Editing a nanobody against a Limnochorda pilosa peroxiredoxin

The target is a protein from Limnochorda pilosa annotated as a peroxiredoxin, and the sequence used may be just one domain of it.

Target: MDDAPKLSVVLLSPELSKLHAGALMASVAASSGMTVNVFASMGALGQFRRQVVEERRFVVDEVGRELLAKDVPLFHRMLADARDLGDLHVYGCAMAADLMGWRDEDFLDLVEDVIGVAAFFGKSEGAQVITI

Starting nanobody (VHH): QVQLVETGGGLVQPGGSLKLSCAASGSISSLDLMGWYRQAPGKQRELVATMLSGGITRSEDSVKGRFTISRDNAKNTVYLQMNSLKPEDTAVYYCNALAGGLYVEHYWGQGTQVTVSS

Predicted complex (target, then binder):
């Protein structure tokens, strides 16, 4: 049995540049053989809605504008690829979804489930945790 | 860019051994990780083994103890020593390199066939 190390990535900010950085770190961790759990909450969760991504309604600072100008794969594509190639899971925060009236079907298929903080703590047992 | 060339595949009997090689060339200074994936017919590509900084390695449970990943930095070559091969190890084995940069980019070799059959 490989006791794969675990990384939990908590995404709070809707800023494209921060989502990009979080996706980079999560993707490298998964490629390193780590188990990665991504928890999108608050404004970040809203950026995982299908319509937002399709209509490119991103929140951008200077770096985010440059990412769009260069037309590179964005956070949702990097996370989807990492999920397909490694042990990576993306979850949405139930509190944030309830607060905003977002339903499960509003989110990209990438979002595996919408869960509460207690469930996320269970998935994060023994994990390194980063919050962005 | 980065080019990866795998060699060392072939046909082998159960219990046999093979050593795969993956030579990296091109803009290799940007590579963060190198490793091996495999894809059996009708299955998704899966991580087999990866090399981390400091010589630490990780491997899939089903190959642990049988496969060993190693590296020759002077040749920019990563190896996969495969021992005690089983028919279920039959797959195309792909070298993978992960480059750091503006986004995560995976480079893949063309693949080398490993067939374990009587």
């Amino acid at each position: 049995m490989d006791d794969a190390p675990k990384l939990s990535v908590v995404l709070l900010s809707p800023e494209l540049s921060k989502l990009h950085a979080g996706a980079l770190m999560a993707s490298v961790a998964a490629s390193s053989g780590m188990t990665v759990n991504v928890f999108a909450s608050m404004g970040a969760l809203g950026q995982f809605r299908r319509q937002v991504v399709e209509e490119r309604r991103f929140v951008v600072d200077e770096v985010g504008r440059e990412l769009l100008a260069k037309d590179v794969p964005l956070f949702h594509r990097m996370l989807a690829d990492a999920r397909d190639l490694g042990d990576l899971h993306v979850y949405g925060c139930a509190m944030a979804a309830d607060l905003m009236g977002w339903r499960d079907e509003d989110f990209l298929d990438l979002v595996e489930d919408v869960i509460g903080v207690a469930a996320f703590f269970g998935k994060s047992e023994g994990a390194q945790v980063i919050t962005i | 860019q980065v080019q990866l060339v795998e060699t060392g595949g072939g046909l082998v009997q159960p219990g046999g051994s093979l050593k795969l090689s993956c030579a990296a060339s091109g803009s290799i200074s940007s590579l963060d990780l190198m490793g091996w994936y495999r894809q059996a017919p009708g299955k998704q590509r899966e991580l087999v083994a990866t090399m981390l900084s400091g010589g630490i390695t990780r491997s899939e449970d089903s190959v642990k103890g049988r496969f060993t990943i190693s590296r020759d930095n002077a040749k920019n070559t990563v190896y996969l020593q495969m021992n005690s091969l089983k028919p279920e190890d039959t797959a195309v084995y792909y070298c993978n390199a992960l480059a750091g940069g503006l986004y995560v980019e995976h480079y893949w070799g063309q693949g080398t066939q490993v067939t374990v059959s009587s």

Residues are numbered sequentially along each chain, not by an antibody scheme. The site includes the target's helical residues His20, Leu24, Ser27, Val28, Ser31, Ser32, Lys70, Met78 and Leu85, and its loop residues Asp2, Pro5, Gly33, Val72 and Pro73. All structures and outcomes here are computed, and none has been checked by experiment. Each mutant is made from, and compared with, the best design so far, called the parent sequence.

1. L98Y + L102A edits CDR3 twice. Leu98 rests on the target's Val28, while Leu102 lies against the target's Lys70 and Val72 and hydrogen-bonds to His20 through its backbone. Predicted binding is sharply reduced. The model cannot place this mutant with confidence, so no new contacts can be read. Crowding at 98 or lost nonpolar surface at 102 could each be responsible.

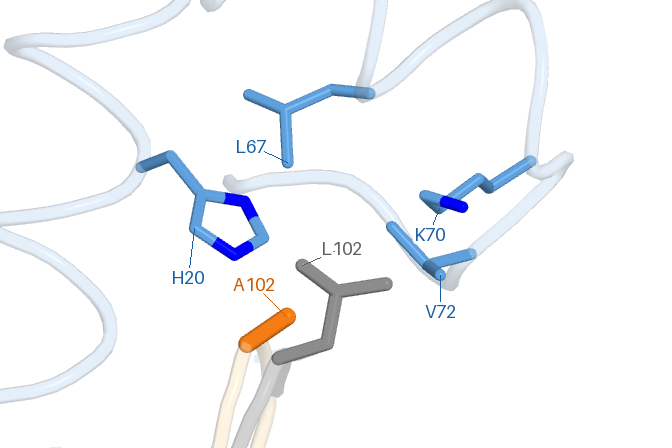
L102A near the target's His20, Lys70 and Val72, with the old side chain gray, the new one orange and target residues blue. Each close-up shows one of several predicted models, with close polar atoms joined by dashes; only those that persist from model to model count as bonds in the text.

2. L98A shortens the leucine that covers the target's Val28. The calculation disfavors it. Ala98 keeps no stable contact with the target, which suggests that this position needs enough nonpolar length to reach the valine.

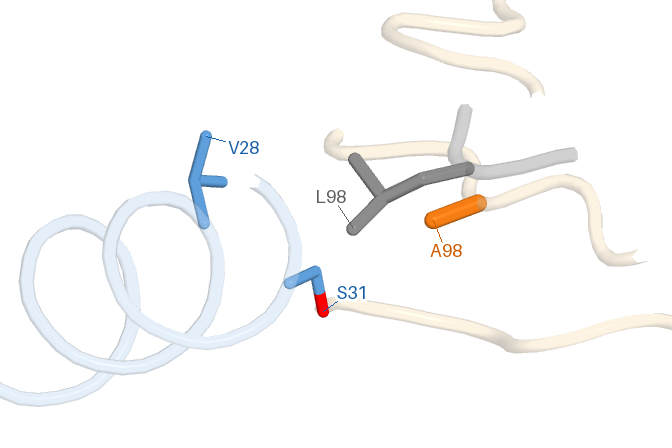
L98A with the target's Val28 and Ser31.

3. L33K + G101T replaces CDR1's Leu33, which sits against the target's Ser31 and Ser32, and CDR3's Gly101, which only grazes the target's Leu24. By the model, the mutant is far less likely to bind. No reliable binding mode emerges. Burying a lysine charge may be costly, and threonine may not tolerate the backbone shape that glycine allows, but the effects cannot be separated.

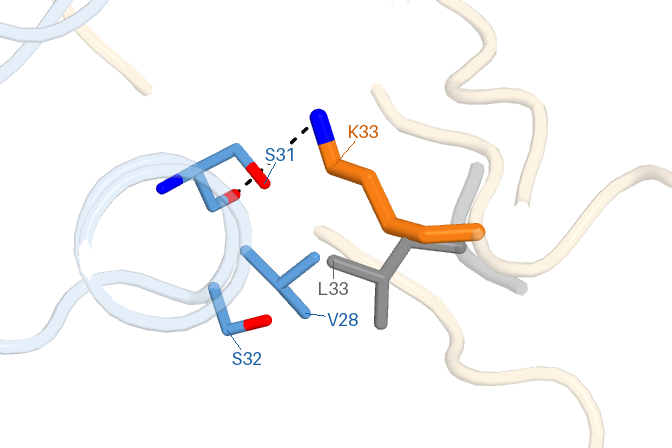
L33K with the target's Val28, Ser31 and Ser32.

4. L33W + L98F puts aromatic rings in place of the leucines touching the target's Ser31 and Ser32 (Leu33) and Val28 (Leu98). Computed binding goes down. Trp33 keeps both serines, Phe98 touches Val28 and Ser31, and the binder's Tyr37 gains a hydrogen bond to the backbone of the target's Leu85. However, the binder's Val104 loses the target's Leu24. The added bulk may shift the nanobody along the helix at the expense of CDR3's fit.

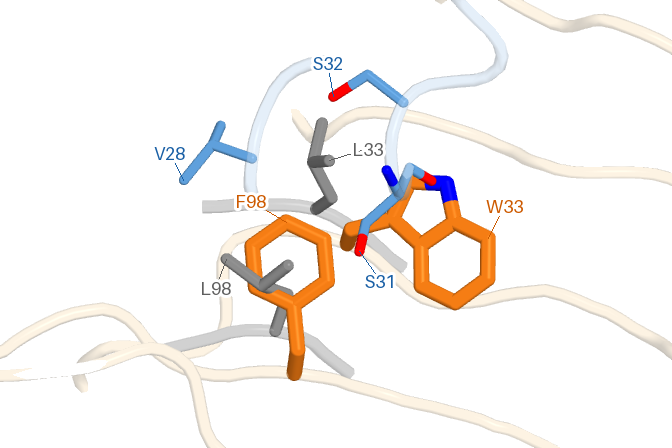
L33W + L98F with the target's Val28, Ser31 and Ser32.

5. R58K + S59T makes two conservative edits in CDR2. Arg58 lies on the target's Pro5 and Gly33 and hydrogen-bonds to the backbone of Ser32, whereas Ser59 has no lasting contact. Predicted binding is reduced. Lys58 merely brushes the target's Asp2, Ala4, Ser32 and Gly33, and Thr59 stays off the interface. Positive charge alone seems not to replace arginine's flat, hydrogen-bonding guanidinium group, though the threonine may also contribute.

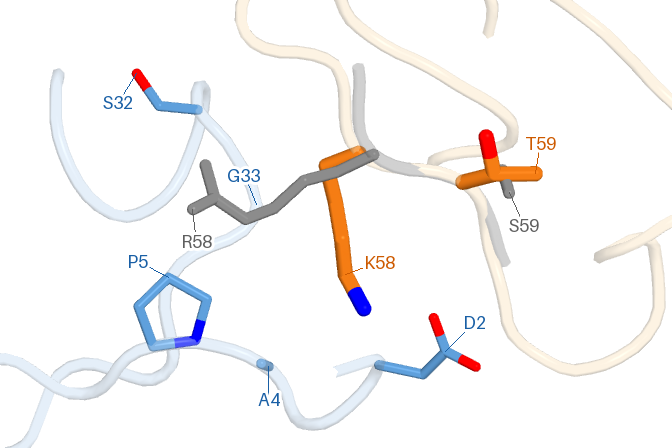
R58K + S59T with the target's Asp2, Ala4, Pro5, Ser32 and Gly33.

6. Y103M removes a CDR3 ring that spans the target's Val72 and Pro73. The model rates this mutant less likely to bind. Met103 retains only Pro73. A broad ring probably covers this nonpolar loop better than a narrow, flexible chain does.

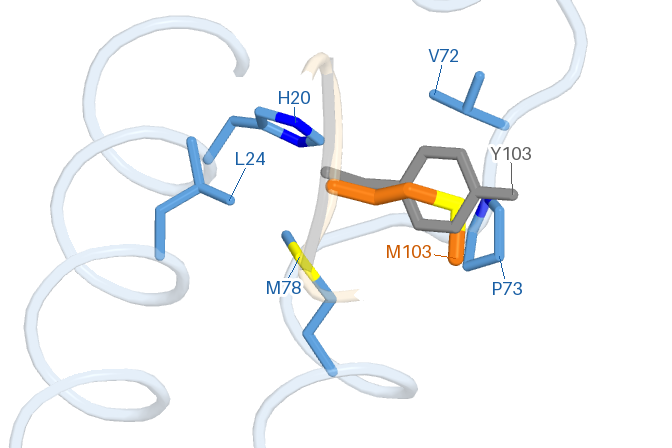
Y103M with the target's Val72, Pro73 and Met78.

7. V104Y enlarges the CDR3 valine nestled among the target's Leu24, Ser27 and Met78. It is disfavored by the calculation. Tyr104 touches Leu24, Val28 and Met78, and the binder's Thr50 gains a hydrogen bond to the backbone of the target's Ser31. Meanwhile the binder's Leu102 loses its hydrogen bond to His20, and Tyr103 comes off Pro73. The ring appears too large for this spot and may push the neighboring loop residues out of place.

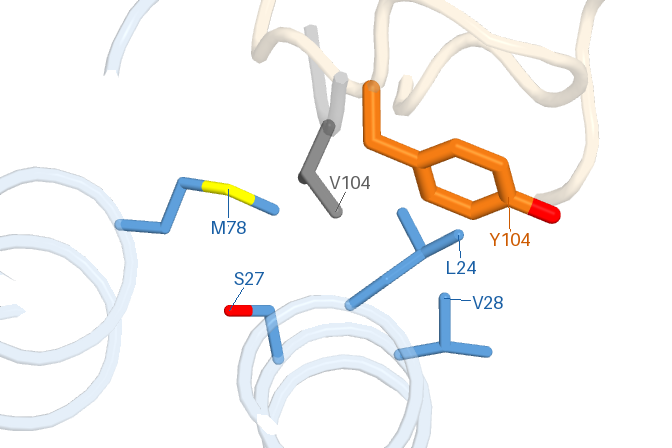
V104Y with the target's Leu24, Ser27, Val28 and Met78.

8. V104F offers phenylalanine to the same Leu24, Ser27 and Met78 patch of the target. Computed binding falls steeply. The complex is too uncertain to assign contacts. The result fits a size limit at 104, although it is unclear why phenylalanine fares worse than tyrosine.

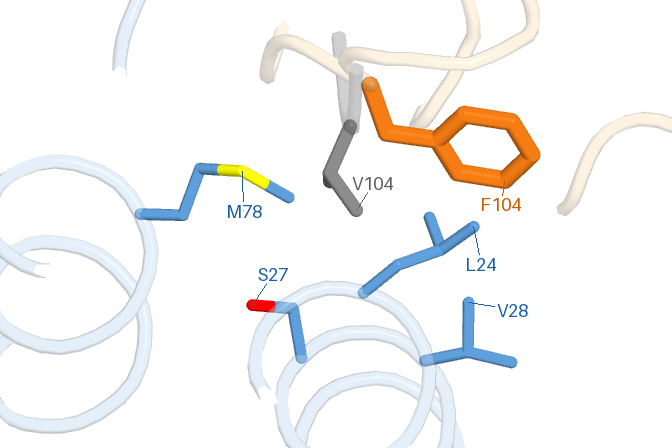
V104F with the target's Leu24, Ser27, Val28 and Met78.

9. L102Y + Y103F edits the CDR3 pair that covers the target's Lys70, Val72 and Pro73 and hydrogen-bonds to His20. Predicted binding is essentially unchanged, and the parent sequence stays. Both new residues preserve those contacts, though the binder's His106 loses a hydrogen bond to the target's Ser31. The hydroxyl at 103 therefore looks dispensable. Position 102 seems to have room for a ring, and its backbone hydrogen bond needs no particular side-chain donor or acceptor.

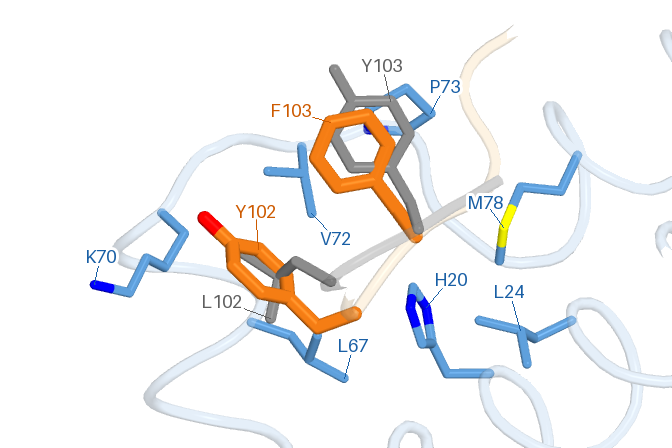
L102Y + Y103F with the target's His20, Lys70, Val72 and Pro73.

10. R58H + L98Y changes the arginine contacting the target's Pro5, Ser32 and Gly33, and the leucine on its Val28. The mutant is less likely to bind, by the model. His58 touches only Gly33 and makes no hydrogen bond to Ser32, and the binder's Thr50 also leaves that serine. Tyr98 still meets Val28. The loosening of CDR2 is a plausible cause, but a cost from the tyrosine cannot be excluded.

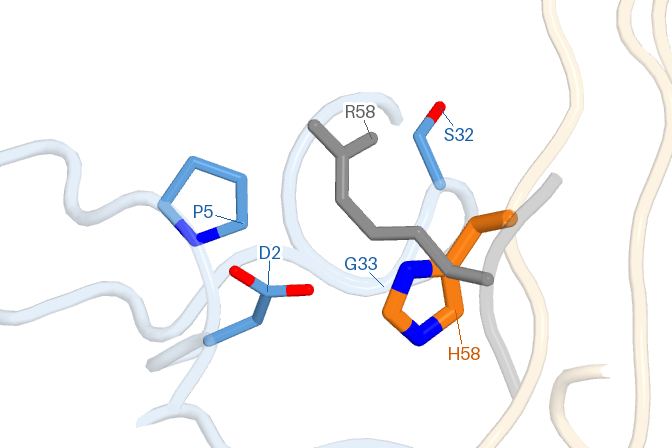
R58H with the target's Pro5, Ser32 and Gly33.

11. G54N + V104P replaces a CDR2 glycine that has no consistent target contact and the valine lying on the target's Leu24, Ser27 and Met78. Predicted binding is improved, and this mutant becomes the parent sequence. Pro104 keeps all of valine's partners, while Asn54 remains clear of the target. Proline is compact and restricts the backbone, so it may hold CDR3 in a suitable shape. The contacts themselves do not explain the gain, and neither edit is tested alone.

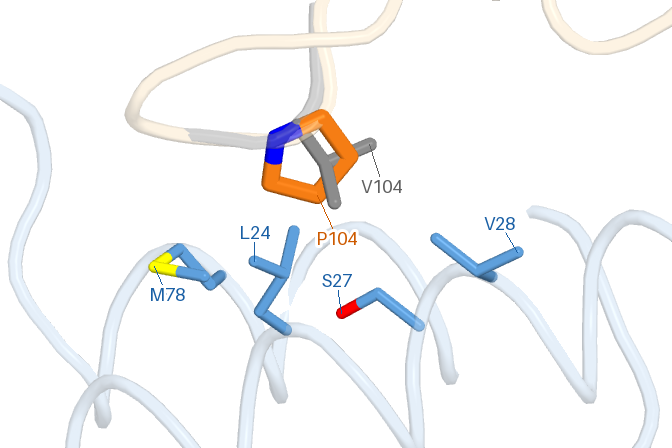
V104P with the target's Leu24, Ser27, Val28 and Met78.

12. G100A adds a methyl group to a CDR3 residue with no persistent contact. The calculation favors it, and Ala100 joins Asn54 and Pro104 in the parent sequence. The alanine lightly touches the target's Leu24 and Val28. It may fill a small gap over these nonpolar side chains, stiffen the loop, or both.

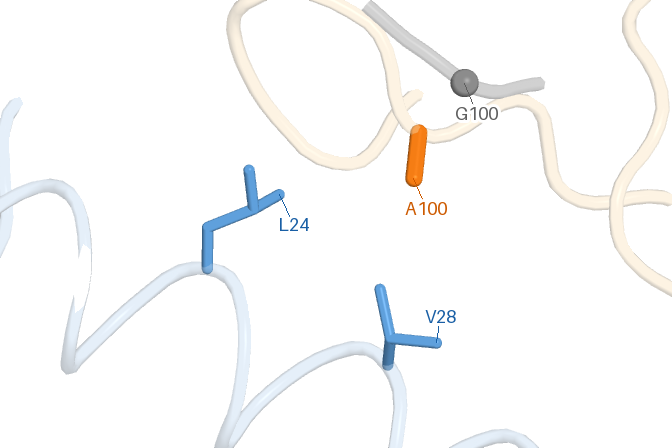
G100A with the target's Leu24 and Val28.

13. R58N + H106Y edits two hydrogen-bonding residues. In the current parent sequence, Arg58 lies on the target's Pro5 and Gly33 and bonds to Ser32, both at its backbone and through a further hydrogen bond. CDR3's His106 bonds to the target's Ser31 and leans on Leu85. Computed binding stays about level, so neither edit is kept. Asn58 retains just the bond to the Ser32 backbone, and Tyr106 just the Leu85 contact. The binder's Tyr37 also loses the target's Leu85, and its Asp61 loses Met1. The contacts do not show why these losses cost so little, though one edit may offset the other.

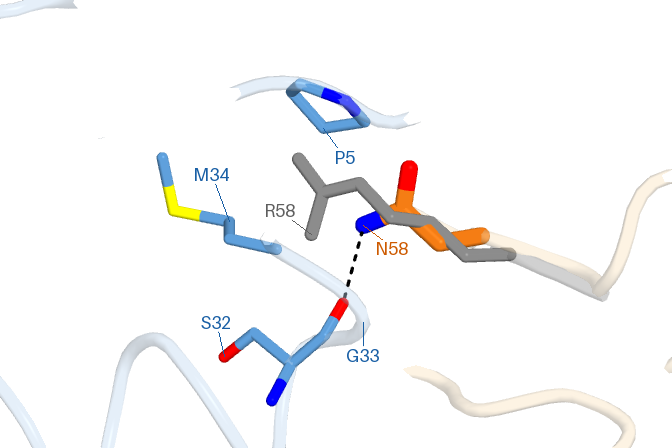
R58N with the target's Pro5, Ser32 and Gly33.

14. L31F + A99R changes Leu31 in CDR1 and Ala99 in CDR3, neither of which holds a regular contact with the target. Computed binding goes up, and both edits enter the parent sequence. Phe31 and Arg99 form no stable target contacts either, and the binder's His106 loses its hydrogen bond to the target's Ser31. The interface offers no explanation. An effect on the nanobody's own loop conformations is possible, from either edit or both.

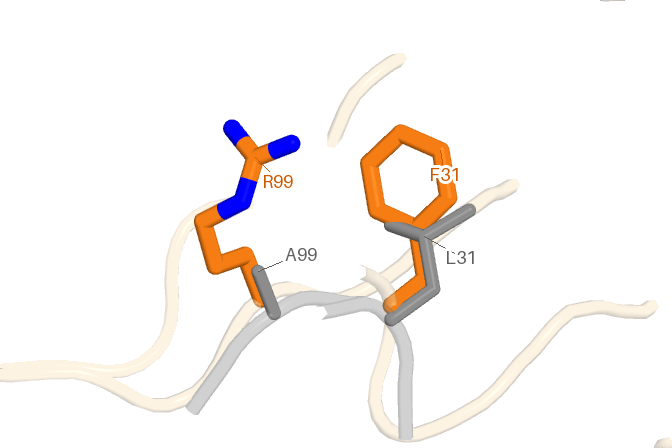
L31F + A99R, with no target residue near enough to be drawn.

15. R58N + L102M replaces Arg58, now on the target's Pro5 and hydrogen-bonded to Ser32, and Leu102, which contacts the target's His20, Lys70 and Val72. This mutant is disfavored by the calculation. Met102 keeps leucine's contacts, while Asn58 holds only the bond to the Ser32 backbone. Since R58N is about neutral alongside H106Y, the drop could reflect methionine's flexibility, the absence of Tyr106, or the changed parent sequence.

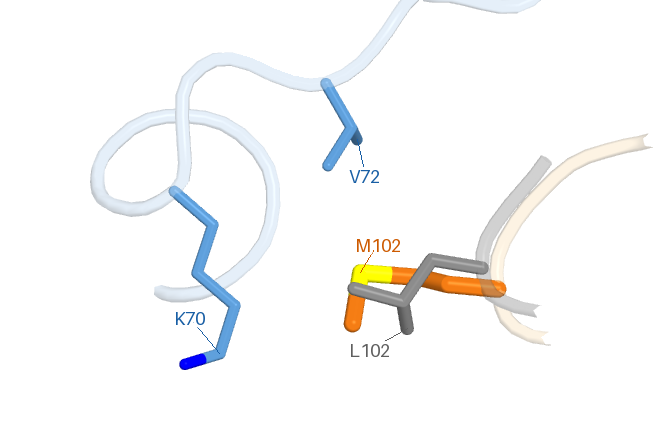
L102M with the target's Lys70 and Val72.

The best design overall is mutant 14, which carries L31F + G54N + A99R + G100A + V104P. By the model, it is far more likely to bind than the starting nanobody, and its interface is predicted with confidence.

Final nanobody: QVQLVETGGGLVQPGGSLKLSCAASGSISSFDLMGWYRQAPGKQRELVATMLSNGITRSEDSVKGRFTISRDNAKNTVYLQMNSLKPEDTAVYYCNALRAGLYPEHYWGQGTQVTVSS

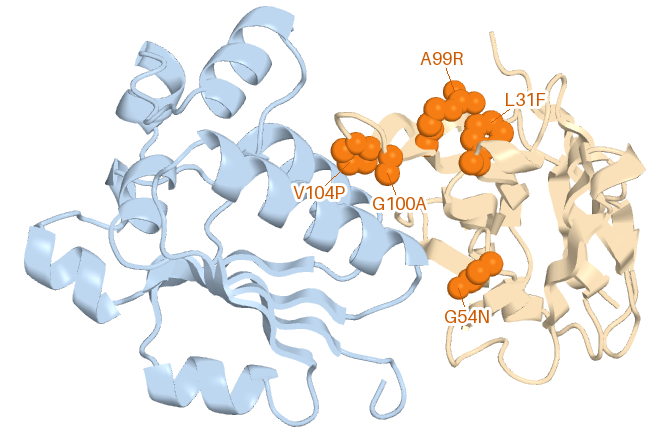
The final complex, with the target pale blue, the binder pale orange and the side chains that differ from the start as orange spheres.

For this target, the predictions favor a closely fitting, largely nonpolar CDR3. They prefer leucine at binder position 98 over the target's Val28, and alanine to glycine at 100. Position 102 takes leucine or tyrosine against the target's Lys70 and Val72, with its backbone bonded to His20. Position 103 suits an aromatic ring over the target's Val72 and Pro73, and 104 suits a compact residue, proline in the best design, against Leu24, Ser27 and Met78.

Around this core, the favored design keeps the binder's Leu33, Thr50 and Leu52 on the target's Ser32, with Arg58 hydrogen-bonded to it. The binder's Tyr37, His106 and Trp108 gather on the target's Leu85, and His106's bond to Ser31 appears expendable. Phe31, Asn54 and Arg99 accompany predicted gains without steady target contacts, while the binder's Asp61 ends up near the like-charged target Asp2, a possible liability left untested.

The calculations argue against aromatic rings at 104, alanine at 98 and methionine at 103. On the weaker evidence of paired edits, they also discourage rings at 98, lysine or tryptophan at 33, lysine or histidine at 58, and alanine at 102.